A histidine, set just after a proline near the start of a helix, is the lone aromatic residue in a site otherwise made largely of leucines, prolines and arginines. The site belongs to our target, the regulatory protein RecX from a bacterium of the Terrabacteria group.

The target sequence is: MEPGRPRRRATRRQKELRSSSDPGPGAYDVGLRLLAIRPHSTAELRRKLARRGLAADDVQAALARLRERGYLDDAAYARALVRRRAESRGARAIGAELFAKGIGREVAGVALAGLDREAELEAAERLVRRFGRGLAGNELLQSVGPKLLRRGFAPHLVREACRRATASQP

The starting design, a 70-residue minibinder, is: MTEKEFYQIVFKIVDKFGPAVDPVISKYMDPKIYLKLSKEDVKQILVEFFKKQGLSEEEAEKLYKEIMES

Here is the predicted structure of the unmutated complex.
Amino acid sequence: MEPGRPRRRATRRQKELRSSSDPGPGAYDVGLRLLAIRPHSTAELRRKLARRGLAADDVQAALARLRERGYLDDAAYARALVRRRAESRGARAIGAELFAKGIGREVAGVALAGLDREAELEAAERLVRRFGRGLAGNELLQSVGPKLLRRGFAPHLVREACRRATASQP
Amino acid sequence: MTEKEFYQIVFKIVDKFGPAVDPVISKYMDPKIYLKLSKEDVKQILVEFFKKQGLSEEEAEKLYKEIMES
């Protein structure tokens, strides 16, 4: 008998046992719920689980189990991110975002290698036409070029997108 | 240097060299970096790049002048 509880409030002892043997949702279950809402990188999910006060060992075990079960996959996450951003961002900005999400260089490189050069140019050209309506030639480049460079498009792609937009004007 | 001056230089170089210069230029695309560059800093960056392409220092400086004065 644990003599530290002479009254032994069944409610208190049961509450303590319940807390120690059945805490709230475990790291795996919380991770599953977060992933059901949207994809996460391993680093992003680890951060969210840690912020909920879950112990580091429990978080590590949950992440390993989620990965084993196929619910957590950084390569798939990276490829999906590239696809989502390709309509509005250049490779440099997408790479920076992948890094910020904790995606390693090799995985990010493979995902970015799937970015089609012609599709990237078409995205840049569409943005040039939107931002530079009514402009052409050097005026277009000077006005819109910096905007596309800040979006992470390579300088030569920006120049070519502006040339295409100018050439296709009536 | 100003943002306008920086981008004018960028596109002169791109017109001359195409995609080969993208990696070099990309290093300096942050306003916190390029707004603090002097014209001499930019010259040294470009001269170093031209030398890596096989030019002598004299040839690289001549090419720099030709590009900037075009």

All structures here are computed rather than measured, so read every effect on binding as a prediction. Each variant is compared with the baseline, meaning the best design so far. At first that is the starting design, which cannot be placed on RecX with any confidence.

Should Y7V/P19D be adopted, the target is predicted to be held more tightly. The binder now takes a definite position, with Val7 in its first helix resting against the target's Gln142 and Pro146, and Asp19 in its second helix against the target's His156. A smaller residue at position 7 may let the helices approach, and removing a proline frees the backbone at position 19, but this variant cannot separate the two effects. Both mutations enter the baseline.

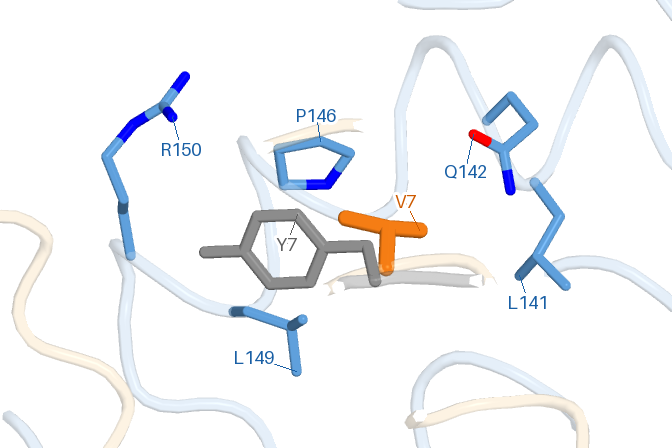
Y7V beside target residues including Gln142 and Pro146, with the old side chain in gray, the new one in orange and the target's residues in blue. Throughout, dashed lines are the polar contacts of just the one model drawn; the discussion ignores those that don't recur across predictions.

In predicted binding, the D19Y variant is impaired. Tyrosine lies against the target's His156 just as aspartate does, so simply reaching that ring is not enough. A compact acidic group may be the better partner for a histidine, which can donate a hydrogen bond. Asp19 stays.

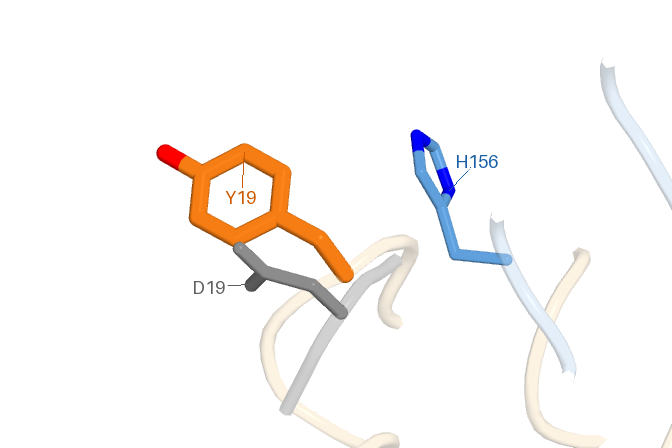
D19Y next to the target's His156.

Should the binder carry E3Q/F11I, its computed affinity falls steeply. In the baseline's first helix, Glu3 touches the target's Pro146 and forms a salt bridge with Arg150, while Phe11 covers a patch made of Leu141, Leu149, Pro155, Val158 and Arg159. The variant gives up both a charge and an aromatic ring, and it has no reliable placement. Either loss could be responsible, and neither mutation is kept.

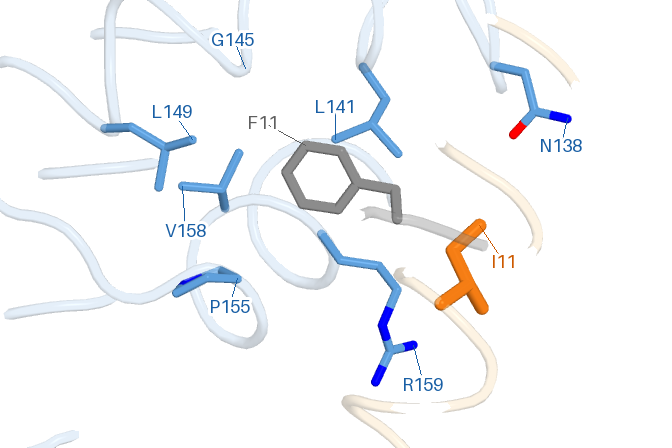
F11I among target residues including Leu141, Leu149, Pro155 and Val158.

With V7Y/F11Y, the target is expected to be held far more weakly. A large ring replaces binder Val7 beside the target's Gln142 and Pro146, and a hydroxyl is added where binder Phe11 meets the mostly nonpolar patch. No dependable complex emerges. Crowding and the cost of burying a polar group are both plausible causes, and the baseline stands.

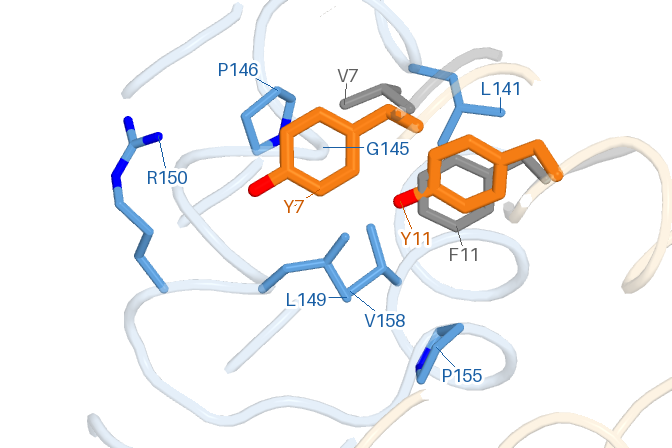
V7Y and F11Y, with the target's Leu141, Pro146, Leu149 and Pro155 among the residues shown.

Modelled binding is impaired in the F11W variant. Tryptophan keeps all of phenylalanine's target partners and adds Gly145, but binder Glu3 loses its contact with the target's Pro146. In this baseline, the larger ring may be accommodated at some cost to the seating of the first helix. Phe11 is retained.

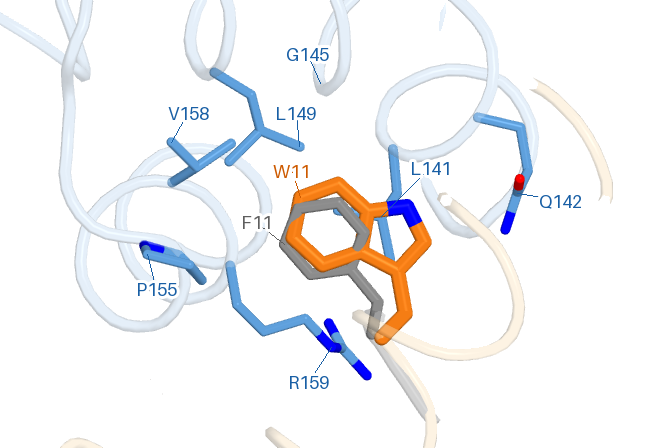
F11W facing the target's Leu141, Gly145, Leu149, Pro155 and their neighbours.

Should the binder carry F11Y alone, its predicted affinity drops sharply. The fit that Phe11 makes between the target's leucines and Pro155 gives way to an uncertain placement, so this mutation is damaging even without V7Y. A hydroxyl pulled out of water needs a hydrogen-bond partner, and perhaps it finds none in the present arrangement. The baseline is unchanged.

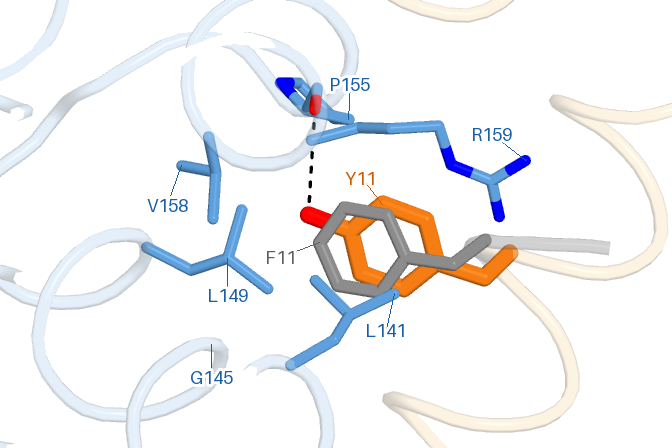
F11Y with nearby target residues, including Leu141, Pro155 and Arg159.

Should G18S be adopted, the modelled hold on the target weakens. Gly18, in the loop before the binder's second helix, only grazes the target's His156. Serine makes no lasting contact, and binder Asp22 loses its hydrogen bond to the His156 backbone. Glycine allows backbone angles that other residues resist, so it may help this turn position the helix that follows. Gly18 stays.

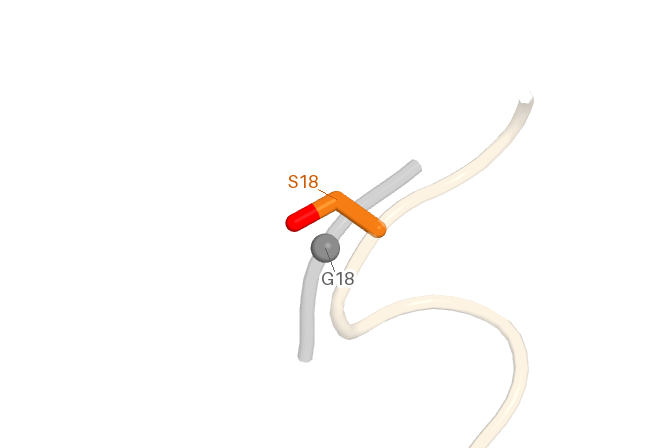
G18S, with no target residue near enough to be drawn.

Binding-wise, the M29Y variant is predicted to be improved. Met29, in the binder's second helix, touches the target's Arg92 and Leu149, whereas tyrosine lies against Leu149 and Arg150. A flat ring with a polar tip plausibly suits a surface where leucine meets arginine.

The effects spread across the interface. Binder Val7 gains the target's Leu149, Phe11 gains Gly145 and Ile25 gains Arg92. Meanwhile binder Val14 leaves the target's Arg159, and Asp22 loses both Ala154 and its hydrogen bond to the His156 backbone. M29Y joins the baseline.

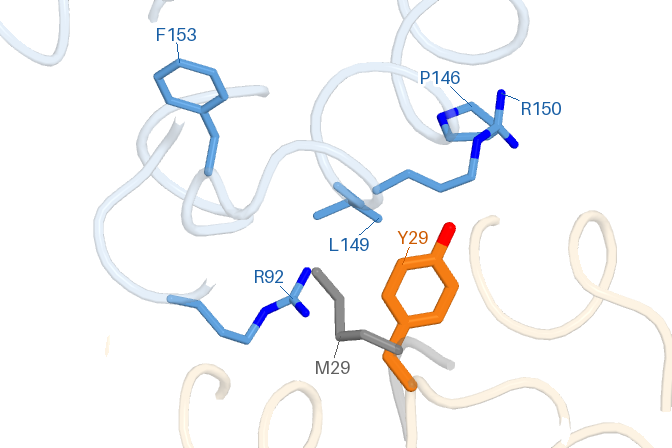
M29Y near target residues including Arg92, Leu149 and Arg150.

Should the binder carry Q8K/Y29V, its computed affinity holds roughly steady. Position 8, in the first helix, only brushes the target's Gln142 with either side chain. Val29 keeps the target's Leu149 but not Arg150. Elsewhere, binder Val7 trades Leu149 for Gln142, Ile25 leaves Arg92, and Asp22 picks up Ala154 and Pro155. These gains and losses may cancel, and neither mutation is carried forward.

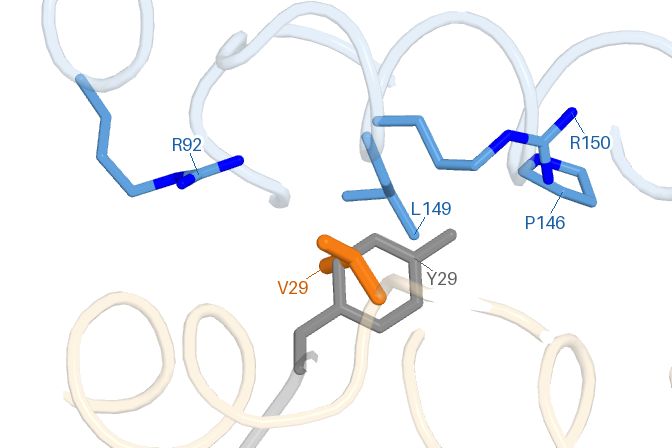
Y29V with the target's Arg92, Pro146, Leu149 and Arg150.

With V10F/F11K, the target is predicted to be held more weakly. In the baseline, binder Val10 touches the target's Pro155 and Phe11 occupies the adjoining nonpolar patch. The variant docks differently, with Lys11 against the target's Ile37 and Phe10 just reaching it. A charged lysine is probably a poor match for the original patch, though the added bulk at position 10 may also matter. Both are dropped.

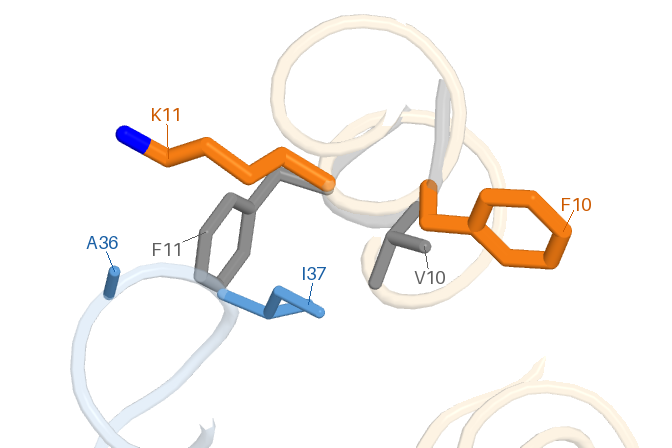
V10F and F11K near the target's Ala36 and Ile37, with the old binder laid onto the new pose.

Tried on the baseline that now contains Tyr29, the F11W variant is improved in predicted binding. Tryptophan meets the same target residues as phenylalanine, namely Leu141, Gly145, Leu149, Pro155 and Val158, while binder Val7 loses Pro146. The contacts alone do not explain the gain, though the seating that comes with Tyr29 may leave room for a broader ring. A mutation that was unfavourable with Met29 thus enters the baseline.

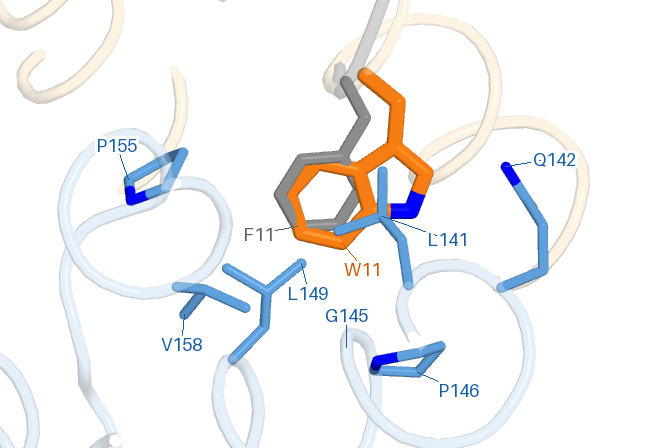
F11W amid target residues including Leu141, Gly145, Leu149 and Val158.

Should the binder carry I25W, its expected affinity falls a long way. Ile25, in the second helix, sits against the target's Arg92 and Pro155. Tryptophan keeps no consistent contact with the target, and a new contact between binder Asp22 and Pro155 does not make up the difference. The ring system is probably too large for the space, so Ile25 remains.

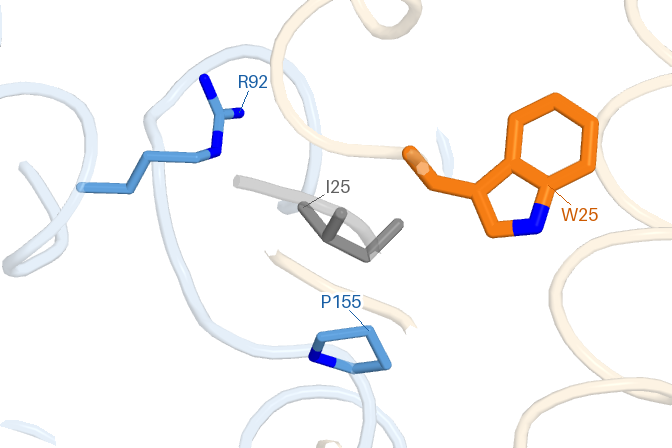
I25W beside the target's Arg92 and Pro155.

Should V10S be adopted, the target is predicted to be held much more weakly. Binder Val10 offers a nonpolar surface to the target's Pro155, and with serine the binder has no convincing position at all. Losing that surface may be the cause, or the small polar residue may loosen the binder's own packing. Val10 is kept.

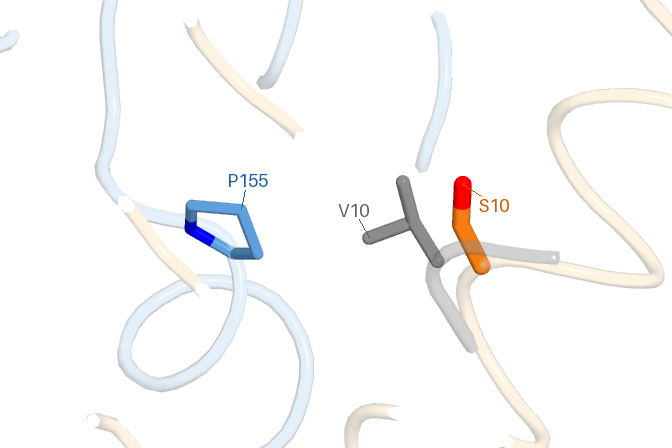
V10S next to the target's Pro155.

Computed binding is severely impaired in the D19L/Y29E variant. It removes the acid beside the target's His156 and puts another in place of the ring that lies on Leu149 and Arg150, leaving the complex poorly defined. Glutamate might seem a natural partner for arginine, but it would cover a leucine poorly. The blame cannot be assigned to either mutation alone, and both are discarded.

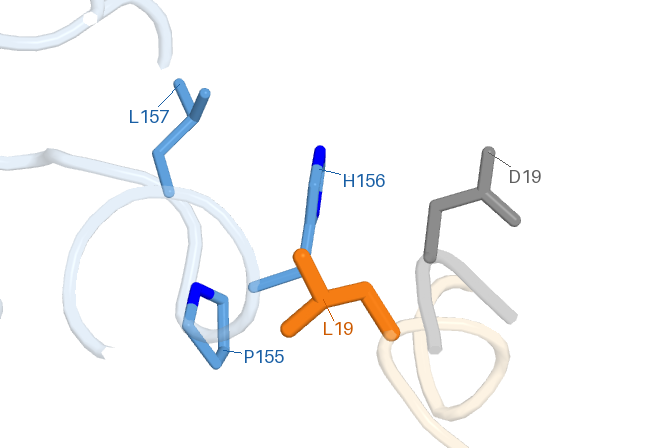
D19L near the target's Pro155, His156 and Leu157, with the variant laid onto the earlier design's pose.

Should the binder carry W11M/Y29D, its predicted affinity plunges. Both binder rings that touch the target's Leu149 disappear at once, one replaced by a flexible chain and the other by a short acid, and no trustworthy docking results. Lost nonpolar coverage is a reasonable inference, although the share due to each mutation is unknown. The baseline stands.

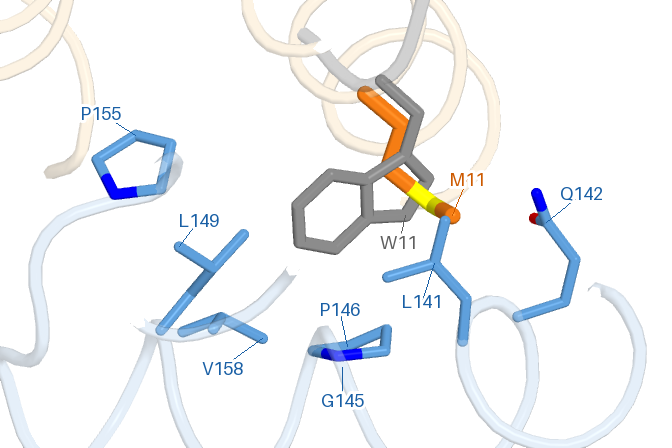
W11M by the target's Leu141, Leu149, Pro155 and neighbours, with the variant laid onto the earlier design's pose.

With D19E, the target is expected to be held about equally tightly. The longer acid keeps the contact with the target's His156 and also reaches Arg117 to form a salt bridge. Such a pair may add little when it competes with water and restrains a flexible side chain. Either acid appears acceptable here, and Asp19 stays.

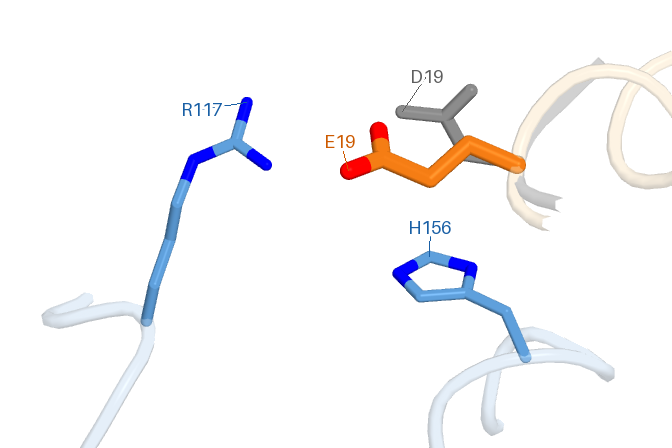
D19E with the target's Arg117 and His156.

Binding-wise, the Y29L variant is predicted to be impaired. Leucine keeps the target's Leu149 and exchanges Arg150 for Arg92 and Pro155. Binder Val7 moves from Leu149 to Pro146, Ile25 leaves Arg92, and Asp22 gains Pro155 and a hydrogen bond to the His156 backbone. These changes do not readily explain the decline, since Q8K/Y29V also gives up Arg150 at no evident cost. Tyr29 is retained.

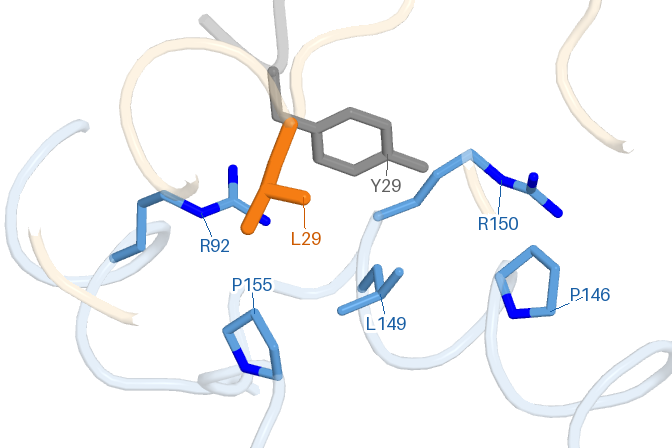
Y29L among target residues including Arg92, Leu149, Arg150 and Pro155.

Should the binder carry W11Y, its computed affinity rises. The binder shifts on the target, and Tyr11 keeps Leu141 and Pro155, leaves Gly145, Leu149 and Val158, and gains Arg159 along with a hydrogen bond to the Pro155 backbone. Binder Lys4 now meets the target's Gln142, and Val7 trades Leu149 for Leu141 and Gln142. Binder Glu3 loses its salt bridge to Arg150, and Val10 leaves Pro155.

Recall that Tyr11 fares very badly alongside Met29, and that the two designs differ only at position 29. Tyr29 may permit a seating in which the Tyr11 hydroxyl finds a partner. W11Y enters the baseline.

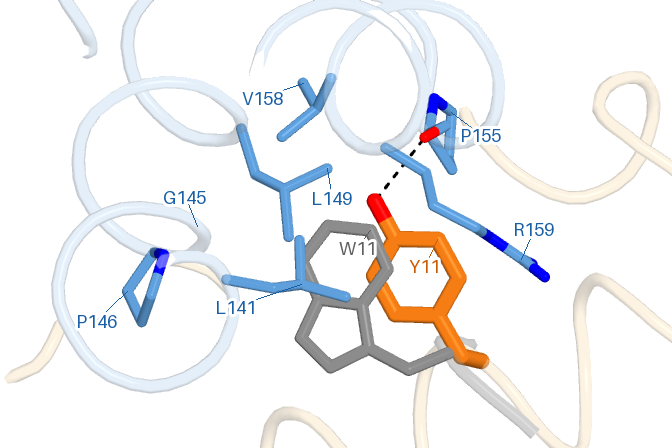
W11Y facing target residues including Leu141, Pro155 and Arg159.

Should V7L be adopted, the modelled hold on the target becomes far weaker. Binder Val7 nestles among the target's Leu141, Gln142 and Pro146, and with leucine, only one carbon larger, the binder can no longer be placed reliably. This suggests a tight space, in keeping with the poor showing of both designs that contain Tyr7. Val7 stays.

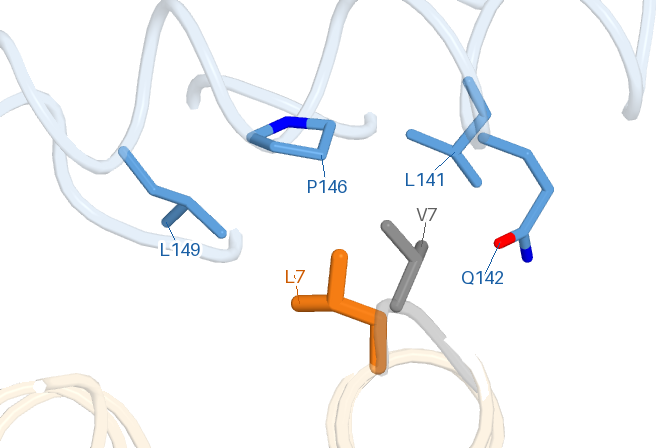
V7L with the target's Leu141, Gln142, Pro146 and Leu149.

The best design overall carries Y7V/F11Y/P19D/M29Y. It has a confidently modelled interface and is predicted to bind far better than the starting design.

Its sequence is: MTEKEFVQIVYKIVDKFGDAVDPVISKYYDPKIYLKLSKEDVKQILVEFFKKQGLSEEEAEKLYKEIMES

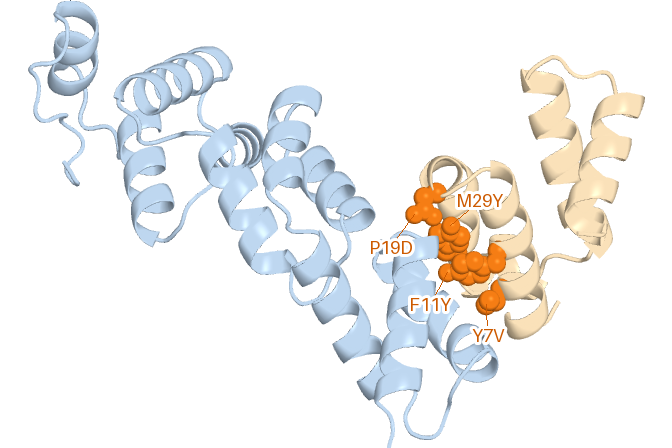
The whole final complex, with the target in pale blue, the binder in pale orange and the side chains that differ from the start as orange spheres.

The predictions favor a binder that covers the target's nonpolar surface around Leu141, Pro146, Leu149 and Pro155 with closely fitted side chains. Binder position 7 does best with a compact valine, and position 11 with an aromatic ring. Position 29 favors tyrosine, which in the final complex rests on the target's Arg92 and Leu149, although valine is tolerated alongside Q8K. Positions 11 and 29 should be chosen together: phenylalanine is the best ring with Met29, whereas with Tyr29 tryptophan surpasses it and tyrosine surpasses both.

Around this centre, the favored design sets acids against the target's histidine and arginines. Binder Asp19 hydrogen-bonds to both the side chain and backbone of His156, while Asp15 and Asp22 form salt bridges with Arg159 and Arg92, respectively. Those two acids are untested by mutation, as are the supporting contacts from binder Lys4, Val14, Ser26, Pro31 and Tyr34.

The predictions also favor keeping the binder's Gly18, Val10 and Ile25. They argue against extra bulk at positions 7 and 25, serine at 10 or 18, tyrosine at 19 and leucine at 29. Nonaromatic residues at 11 and acids at 29 look unfavourable too, though that evidence comes only from paired mutations.